# Mutating a nanobody against Sulfobacillus DsrE

The target is the sulfur reduction protein DsrE from Sulfobacillus.

Target sequence: MAKLLVLIVSGPNDPAKVKAGLGFSIVSQQSEQVDDVKICFFADGVEVLAPGAIQPFESLIHKVQELGIFTMACQLHAEQKHLDDVIRKEQPTIDLHYVGEDLVKALTEGYQFVSF

Starting nanobody, numbered sequentially along its chain: QVQLVESGGGLVQAGDSLTLSCAASGRSLSKYYFGWFRQHPGKEREFVASILLKIGKTYYADSVKGRFTISRDDVKNMVYLQMNSLKPEDTAVYYCAATLSGDGLERPENYAYWGQGTQVTVSS

This is the structural model for those sequences.
Amino acid sequence: MAKLLVLIVSGPNDPAKVKAGLGFSIVSQQSEQVDDVKICFFADGVEVLAPGAIQPFESLIHKVQELGIFTMACQLHAEQKHLDDVIRKEQPTIDLHYVGEDLVKALTEGYQFVSF
Amino acid sequence: QVQLVESGGGLVQAGDSLTLSCAASGRSLSKYYFGWFRQHPGKEREFVASILLKIGKTYYADSVKGRFTISRDDVKNMVYLQMNSLKPEDTAVYYCAATLSGDGLERPENYAYWGQGTQVTVSS
């Protein structure tokens, strides 16, 4: 059975890709053919979580949370964009941390990576 | 494939408490919502409560709020229904069910897997 890690690397200026990544995560979580789904907002994707940018994605993010999909965001990219404090405050259910070792660990645990 | 086995039903008196258990087996069980439904004689199955096994998020039918509590043990893959202040109208066959859907949790048609049921009888 598949294990999936969805990297959201596109920012809010490419909403179709962001929505596709969140939607695929939901469909995959609801599939018996997939054992686990993780989401990581990475690179420009961390911008999706900012106030003023998140609104087009809120219904999908809510569904992700209702299904219990583990969701993290890269603290390094958020810091570089000066978004780390506001994301931590406004999105407490998203695990904001330095994700590099977690991504390597997921790779060694057999997660298949898909980026959007 | 998910298999569900209910236990804990029986005959009790009004005002009593009873705990139902649902033992789940299968693959990736933590992703599932588990629901309790009940069926009164000659009626359709009606929603009682649901819980997401992974994180313990719960929903209740209005008729049981405050009296019934759904809980889980996600290590043992067990789901429980604690029923307090039981009334004769709680008499029914209670079913455990499972779904990967987060929508329409009160609708039996959204659940793919069902147990065989356990009888609860509440005498006055």

Every structure and every change in binding here comes from prediction, not measurement.

## Ser28→Asp/Tyr32→Thr/Tyr113→Asn

Within the binder, Ser28→Asp/Tyr32→Thr/Tyr113→Asn sharply decreases predicted affinity. In the parent sequence, our best design so far, Ser28 hydrogen-bonds to target Asp35, and both tyrosines hydrogen-bond to target Glu32. The variant has no reliable binding pose. Charge repulsion and shortened side chains are both plausible causes.

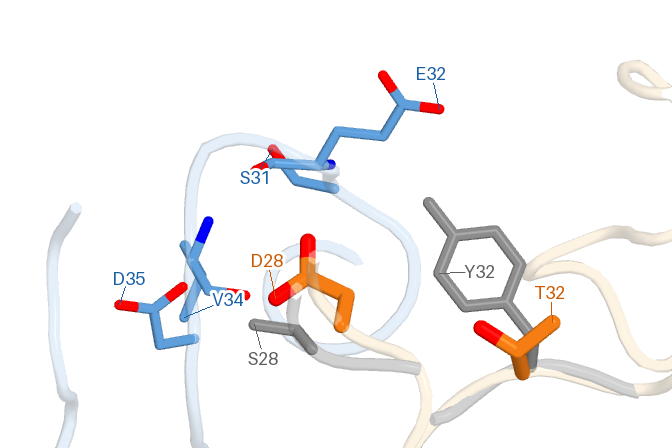
Ser28→Asp/Tyr32→Thr overlaid on the parent pose near target Glu32 and Asp35, with old side chains gray, new ones orange and target residues blue. Dashes in these pictures mark polar contacts in a single prediction; only those that persist from model to model count as bonds in the text.

## Leu52→Val/Lys57→Gly

We assess Leu52→Val/Lys57→Gly, and the binder is predicted to fall far short of the parent sequence. In CDR2, Leu52 rests against target Leu67 and Lys57 forms a salt bridge with target Glu66. Shrinking both probably loosens the hold on that helix.

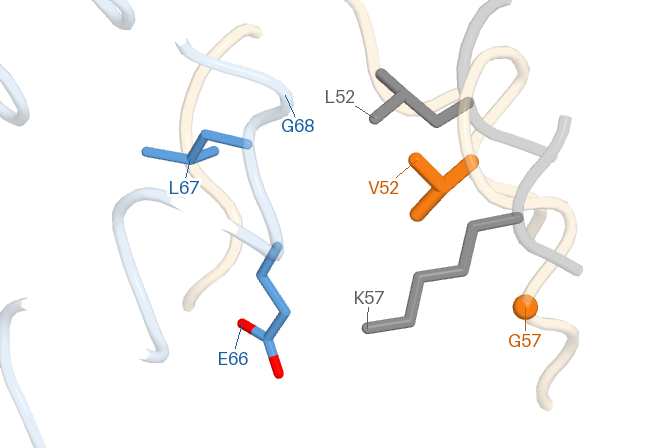
Leu52→Val/Lys57→Gly beside target Glu66, Leu67 and Gly68.

## Arg27→Tyr

Now a single mutation, Arg27→Tyr. The computed outcome for binding is a steep decline. Arg27, in CDR1, lies against target Met1 and pairs with target Asp35. Tyrosine offers bulk but no positive charge, which suggests that the salt bridge matters.

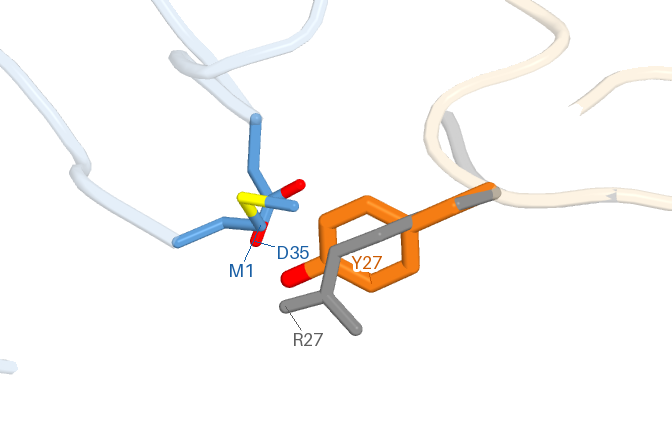
Arg27→Tyr overlaid on the parent pose near target Met1 and Asp35.

## Ser28→Lys/Lys31→Asn/Leu100→Lys

Against DsrE, Ser28→Lys/Lys31→Asn/Leu100→Lys is modelled as highly unfavorable. Consider what it replaces: Ser28 bonds to target Asp35, Lys31 hydrogen-bonds to the target backbone at Gln29, Ser31 and Val34, and Leu100 covers target Gln30, Ser31 and Glu32. All three grip one short stretch, and we cannot apportion the blame.

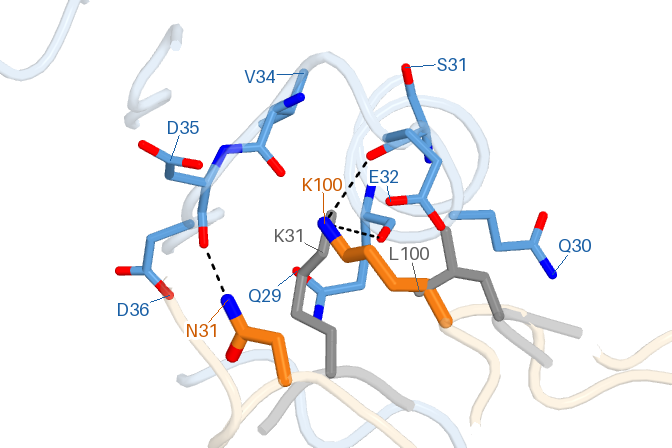
Lys31→Asn/Leu100→Lys with target Gln29 through Glu32 and Val34.

## Lys54→Gly/Lys57→Tyr/Gly102→His

The expected consequence of Lys54→Gly/Lys57→Tyr/Gly102→His is greatly weakened binding. Lys54 hydrogen-bonds to the backbone of target Gly68, Lys57 pairs with target Glu66, and Gly102 only grazes the target. Losing the lysines may hurt, or histidine may fit poorly; the variant's placement is too uncertain to tell.

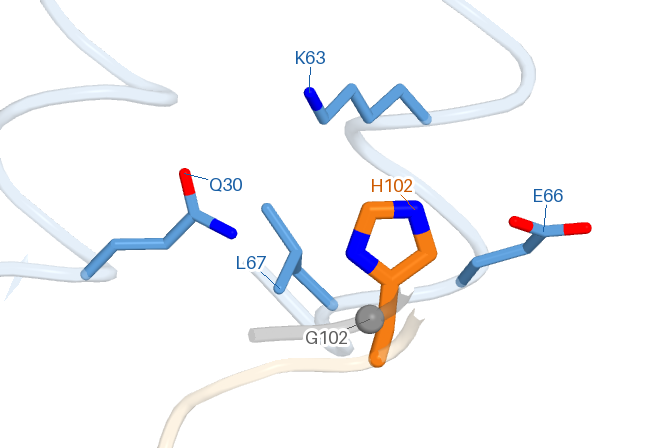
Gly102→His among target Gln30, Lys63, Glu66 and Leu67.

## Lys31→Ser/Tyr32→Met/Leu100→Ile

The Lys31→Ser/Tyr32→Met/Leu100→Ile change greatly lowers the binder's predicted affinity. Serine is probably too short for lysine's backbone bonds, methionine lacks a hydroxyl for target Glu32, and isoleucine reshapes the surface facing target Gln30 through Glu32. The starting design remains our parent sequence.

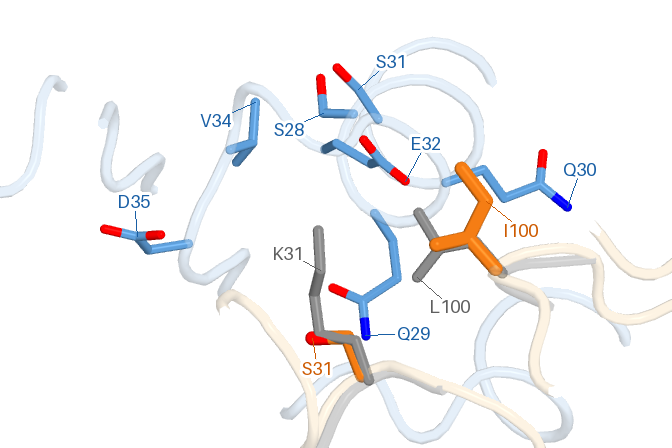
Lys31→Ser/Leu100→Ile overlaid on the parent pose beside target Gln29 through Glu32 and Val34.

## Gly102→Val

We assess Gly102→Val, and the binder is predicted to outperform the parent sequence. Glycine, in CDR3, merely brushes target Gln30, Lys63 and Leu67. Valine settles against the target helix at Lys63, Glu66 and Leu67, probably filling spare room beside the leucine and the nonpolar stems of the charged residues. We carry Val102 forward.

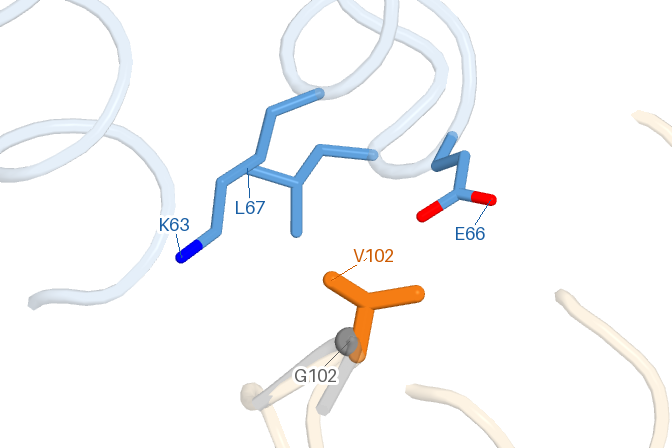
Gly102→Val beside target Lys63, Glu66 and Leu67.

## Tyr32→His

The next mutation is Tyr32→His, and the outcome is a large drop in computed binding. Tyr32 hydrogen-bonds to target Glu32. Histidine can donate such a bond too, but it is shorter and may not reach the carboxylate.

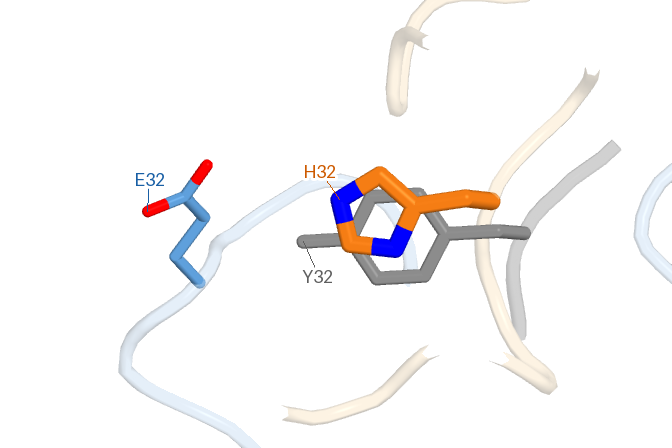
Tyr32→His next to target Glu32.

## Lys31→Trp/Tyr33→Phe

For this target, Lys31→Trp/Tyr33→Phe is predicted to be strongly unfavorable. Tryptophan is unlikely to reproduce lysine's backbone bonds, while phenylalanine lacks the hydroxyl that links Tyr33 to the backbone of target Glu66. This variant alone cannot separate the two effects.

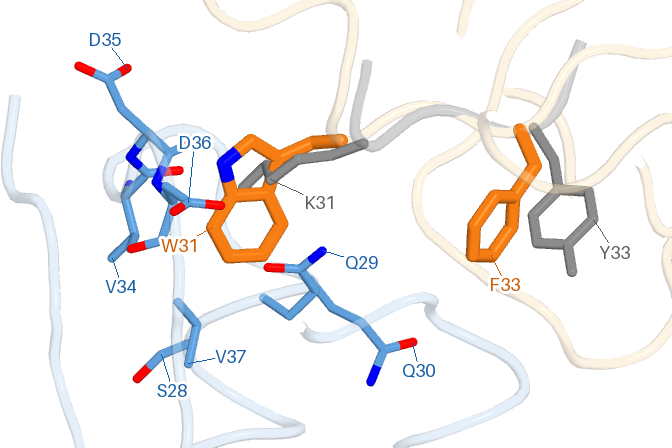
Lys31→Trp/Tyr33→Phe overlaid on the parent pose, with target Gln29, Val34 and Asp35.

## Lys31→Gln

The consequence of Lys31→Gln is much weaker modelled binding. Here we see that position in isolation. Lysine's charged tip can donate hydrogen bonds in several directions, to the backbone of target Gln29, Ser31 and Val34. A shorter, neutral amide presumably cannot serve them all.

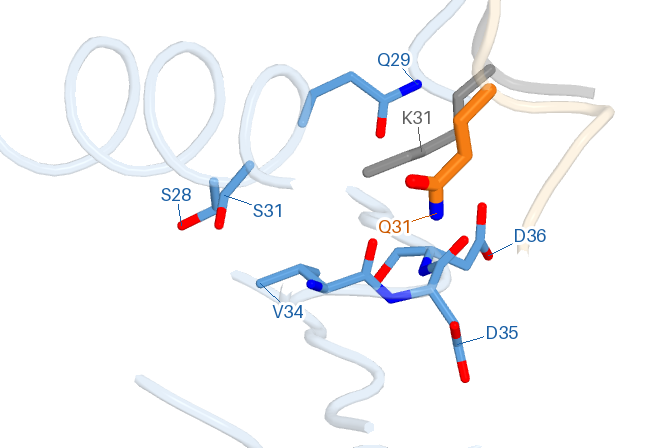
Lys31→Gln overlaid on the parent pose near target Gln29, Ser31 and Val34.

## Leu100→Arg

Within the binder, Leu100→Arg cuts predicted affinity severely. In the current parent sequence, Leu100 nestles against target Gln30 and Glu32. You might expect arginine to suit that glutamate, yet no dependable pose emerges. The spot seems to prefer compact, nonpolar packing.

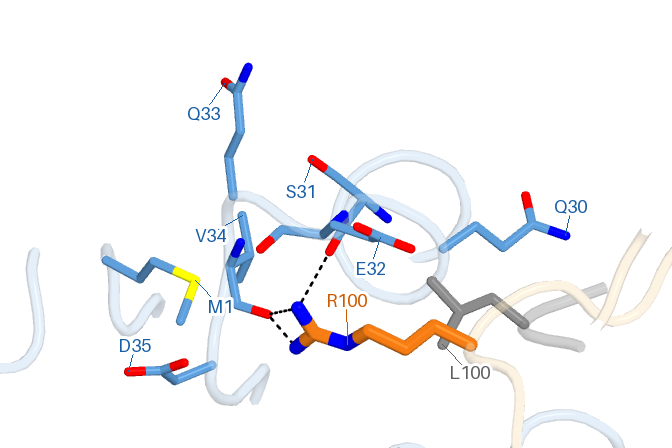
Leu100→Arg beside target Gln30, Ser31 and Glu32.

## Lys54→Arg/Ser101→Leu

With Lys54→Arg/Ser101→Leu, the binder is computed to do better than the parent sequence. By now Lys54 has a salt bridge to target Asp36 as well as its bond to the backbone of target Gly68, and arginine keeps both. Leu101, like the serine, hardly meets target Gln30. Elsewhere, binder Tyr59 gains a hydrogen bond to target Glu66. Contacts at the mutated positions do not explain the gain, but both mutations go forward.

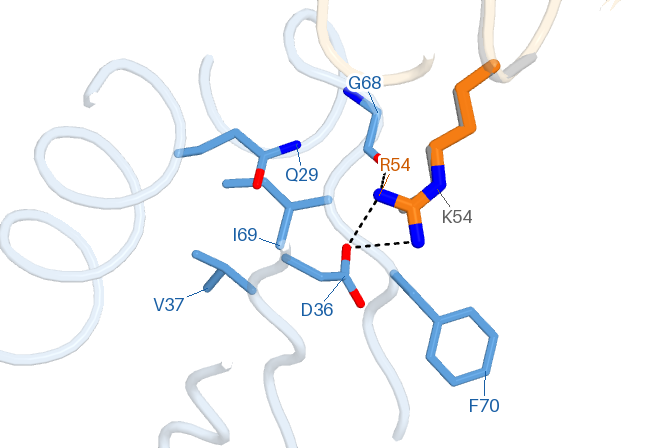
Lys54→Arg with target Asp36 and Gly68.

## Ser28→Asn/Arg54→Tyr/Val102→Phe

The binder now receives Ser28→Asn/Arg54→Tyr/Val102→Phe, and the predicted outcome is a major decline in binding. Asparagine may disturb serine's bond to target Asp35, and tyrosine cannot form the salt bridge to target Asp36. Phenylalanine may also be too large for valine's place on the helix.

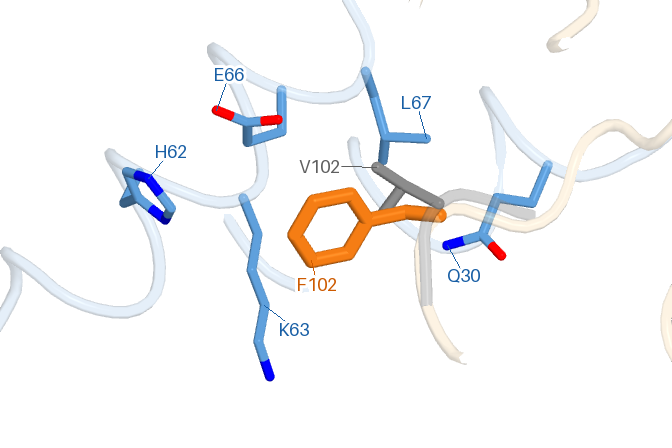
Val102→Phe among target Gln30, Lys63, Glu66 and Leu67.

## Lys31→His/Arg54→Leu/Asp103→Tyr

Against DsrE, Lys31→His/Arg54→Leu/Asp103→Tyr is computed to be very unfavorable. It replaces the backbone-binding lysine and removes the partners of target Asp36 and Lys63, which form salt bridges with Arg54 and Asp103 respectively. Any of these losses could be responsible.

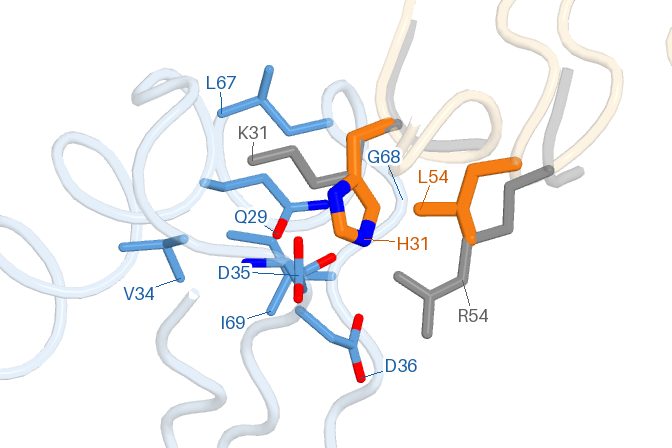
Lys31→His/Arg54→Leu overlaid on the parent pose near target Gln29, Val34, Asp36 and Gly68.

## Lys31→Ile

The predicted consequence of Lys31→Ile is far weaker binding. Isoleucine's side chain offers no hydrogen bonds to the backbone of target Gln29, Ser31 or Val34. Taken with glutamine, this suggests that the site needs lysine's combination of reach and charge.

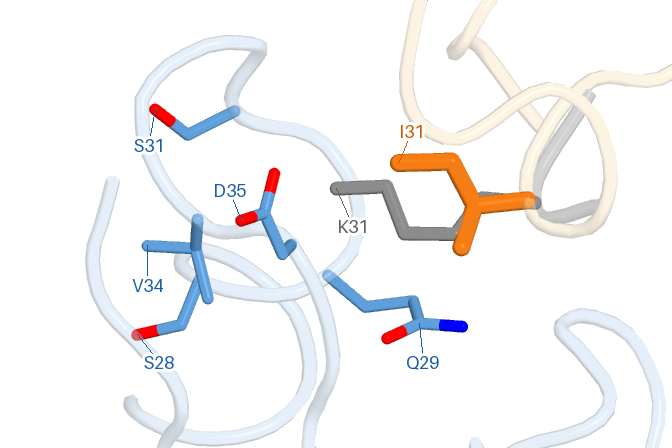
Lys31→Ile overlaid on the parent pose beside target Gln29, Ser31 and Val34.

## Tyr33→Ser

The Tyr33→Ser change steeply reduces the binder's expected affinity. Tyr33 hydrogen-bonds to the backbone of target Glu66. Serine keeps a hydroxyl, but probably holds it too far away and leaves the ring's space empty.

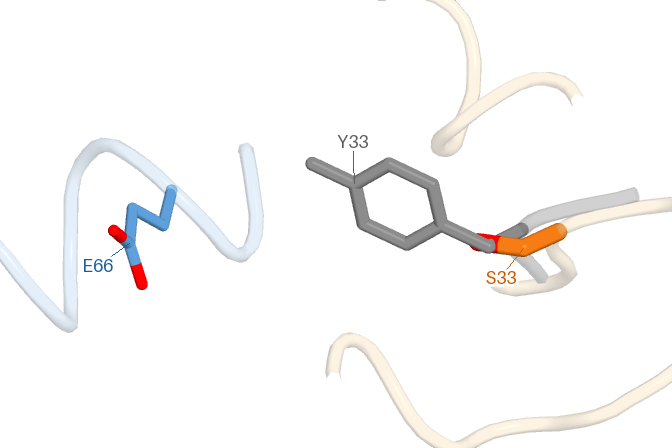
Tyr33→Ser next to target Glu66.

## Tyr33→Phe/Leu53→Met/Arg107→Leu

We assess Tyr33→Phe/Leu53→Met/Arg107→Leu, and the binder is predicted to surpass the parent sequence. Position 33 trades its bond to the backbone of target Glu66 for packing against target Leu67. Binder Leu101 now leans on target Gln30, while Tyr59 loses its bond to target Glu66. Positions 53 and 107 make no consistent target contact before or after, though they could act indirectly, so no one mutation gets the credit. Still, the hydroxyl at 33 looks dispensable, which points to tryptophan as the likelier problem in Lys31→Trp/Tyr33→Phe. All three new mutations stay.

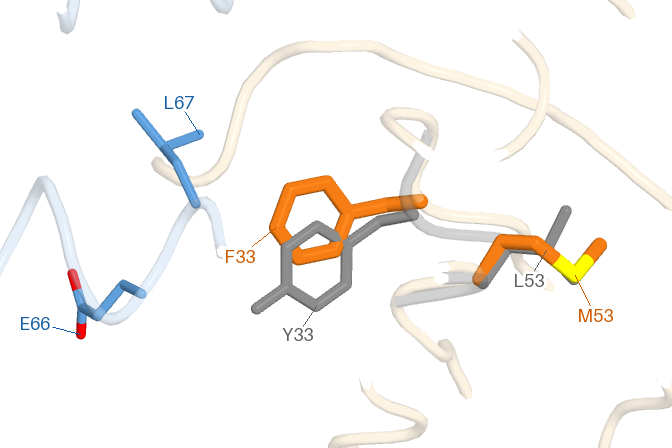
Tyr33→Phe/Leu53→Met with target Glu66 and Leu67.

## What DsrE wants from a binder

The best design overall carries Tyr33→Phe/Leu53→Met/Lys54→Arg/Ser101→Leu/Gly102→Val/Arg107→Leu. It is predicted to be far better than the start, with a confidently modelled interface.

Its sequence: QVQLVESGGGLVQAGDSLTLSCAASGRSLSKYFFGWFRQHPGKEREFVASILMRIGKTYYADSVKGRFTISRDDVKNMVYLQMNSLKPEDTAVYYCAATLLVDGLELPENYAYWGQGTQVTVSS

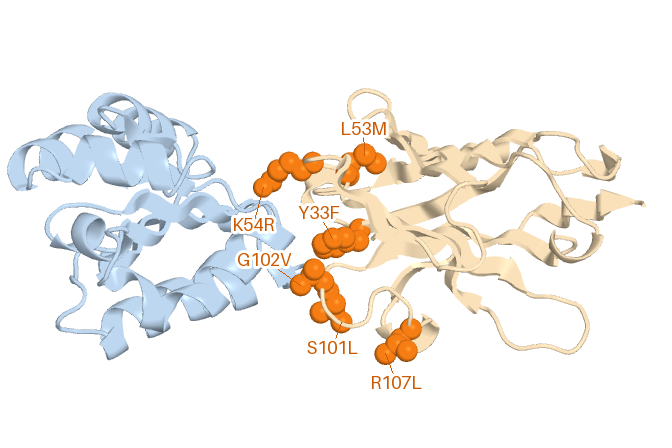
The whole final complex, with the target pale blue, the binder pale orange and side chains that differ from the start as orange spheres.

Along the target stretch from Gln29 to Asp35, the predictions favor keeping the original partners. Binder Lys31 has the strongest support, since every variant replacing it fares far worse. Around it, they favor Arg27 and Ser28 for target Asp35, Tyr32 and Tyr113 for target Glu32, and nonpolar Leu100 across target Gln30 to Glu32. The case for Ser28 and Tyr113 is less direct, because neither changes alone.

On the target helix from Lys63 to Leu67, the predictions favor hydrophobic packing from binder Val102, Leu52 and an aromatic ring at 33. Complementary charges flank this patch: binder Asp103 for target Lys63, and a long, positive side chain at 54 for target Asp36.

Finally, the predictions argue against removing the positive charges at binder positions 27 and 31, shortening Tyr32, dropping the ring at 33, or putting a positive charge at 100. They favor leaving those anchors in place and adding modest nonpolar bulk against the helix.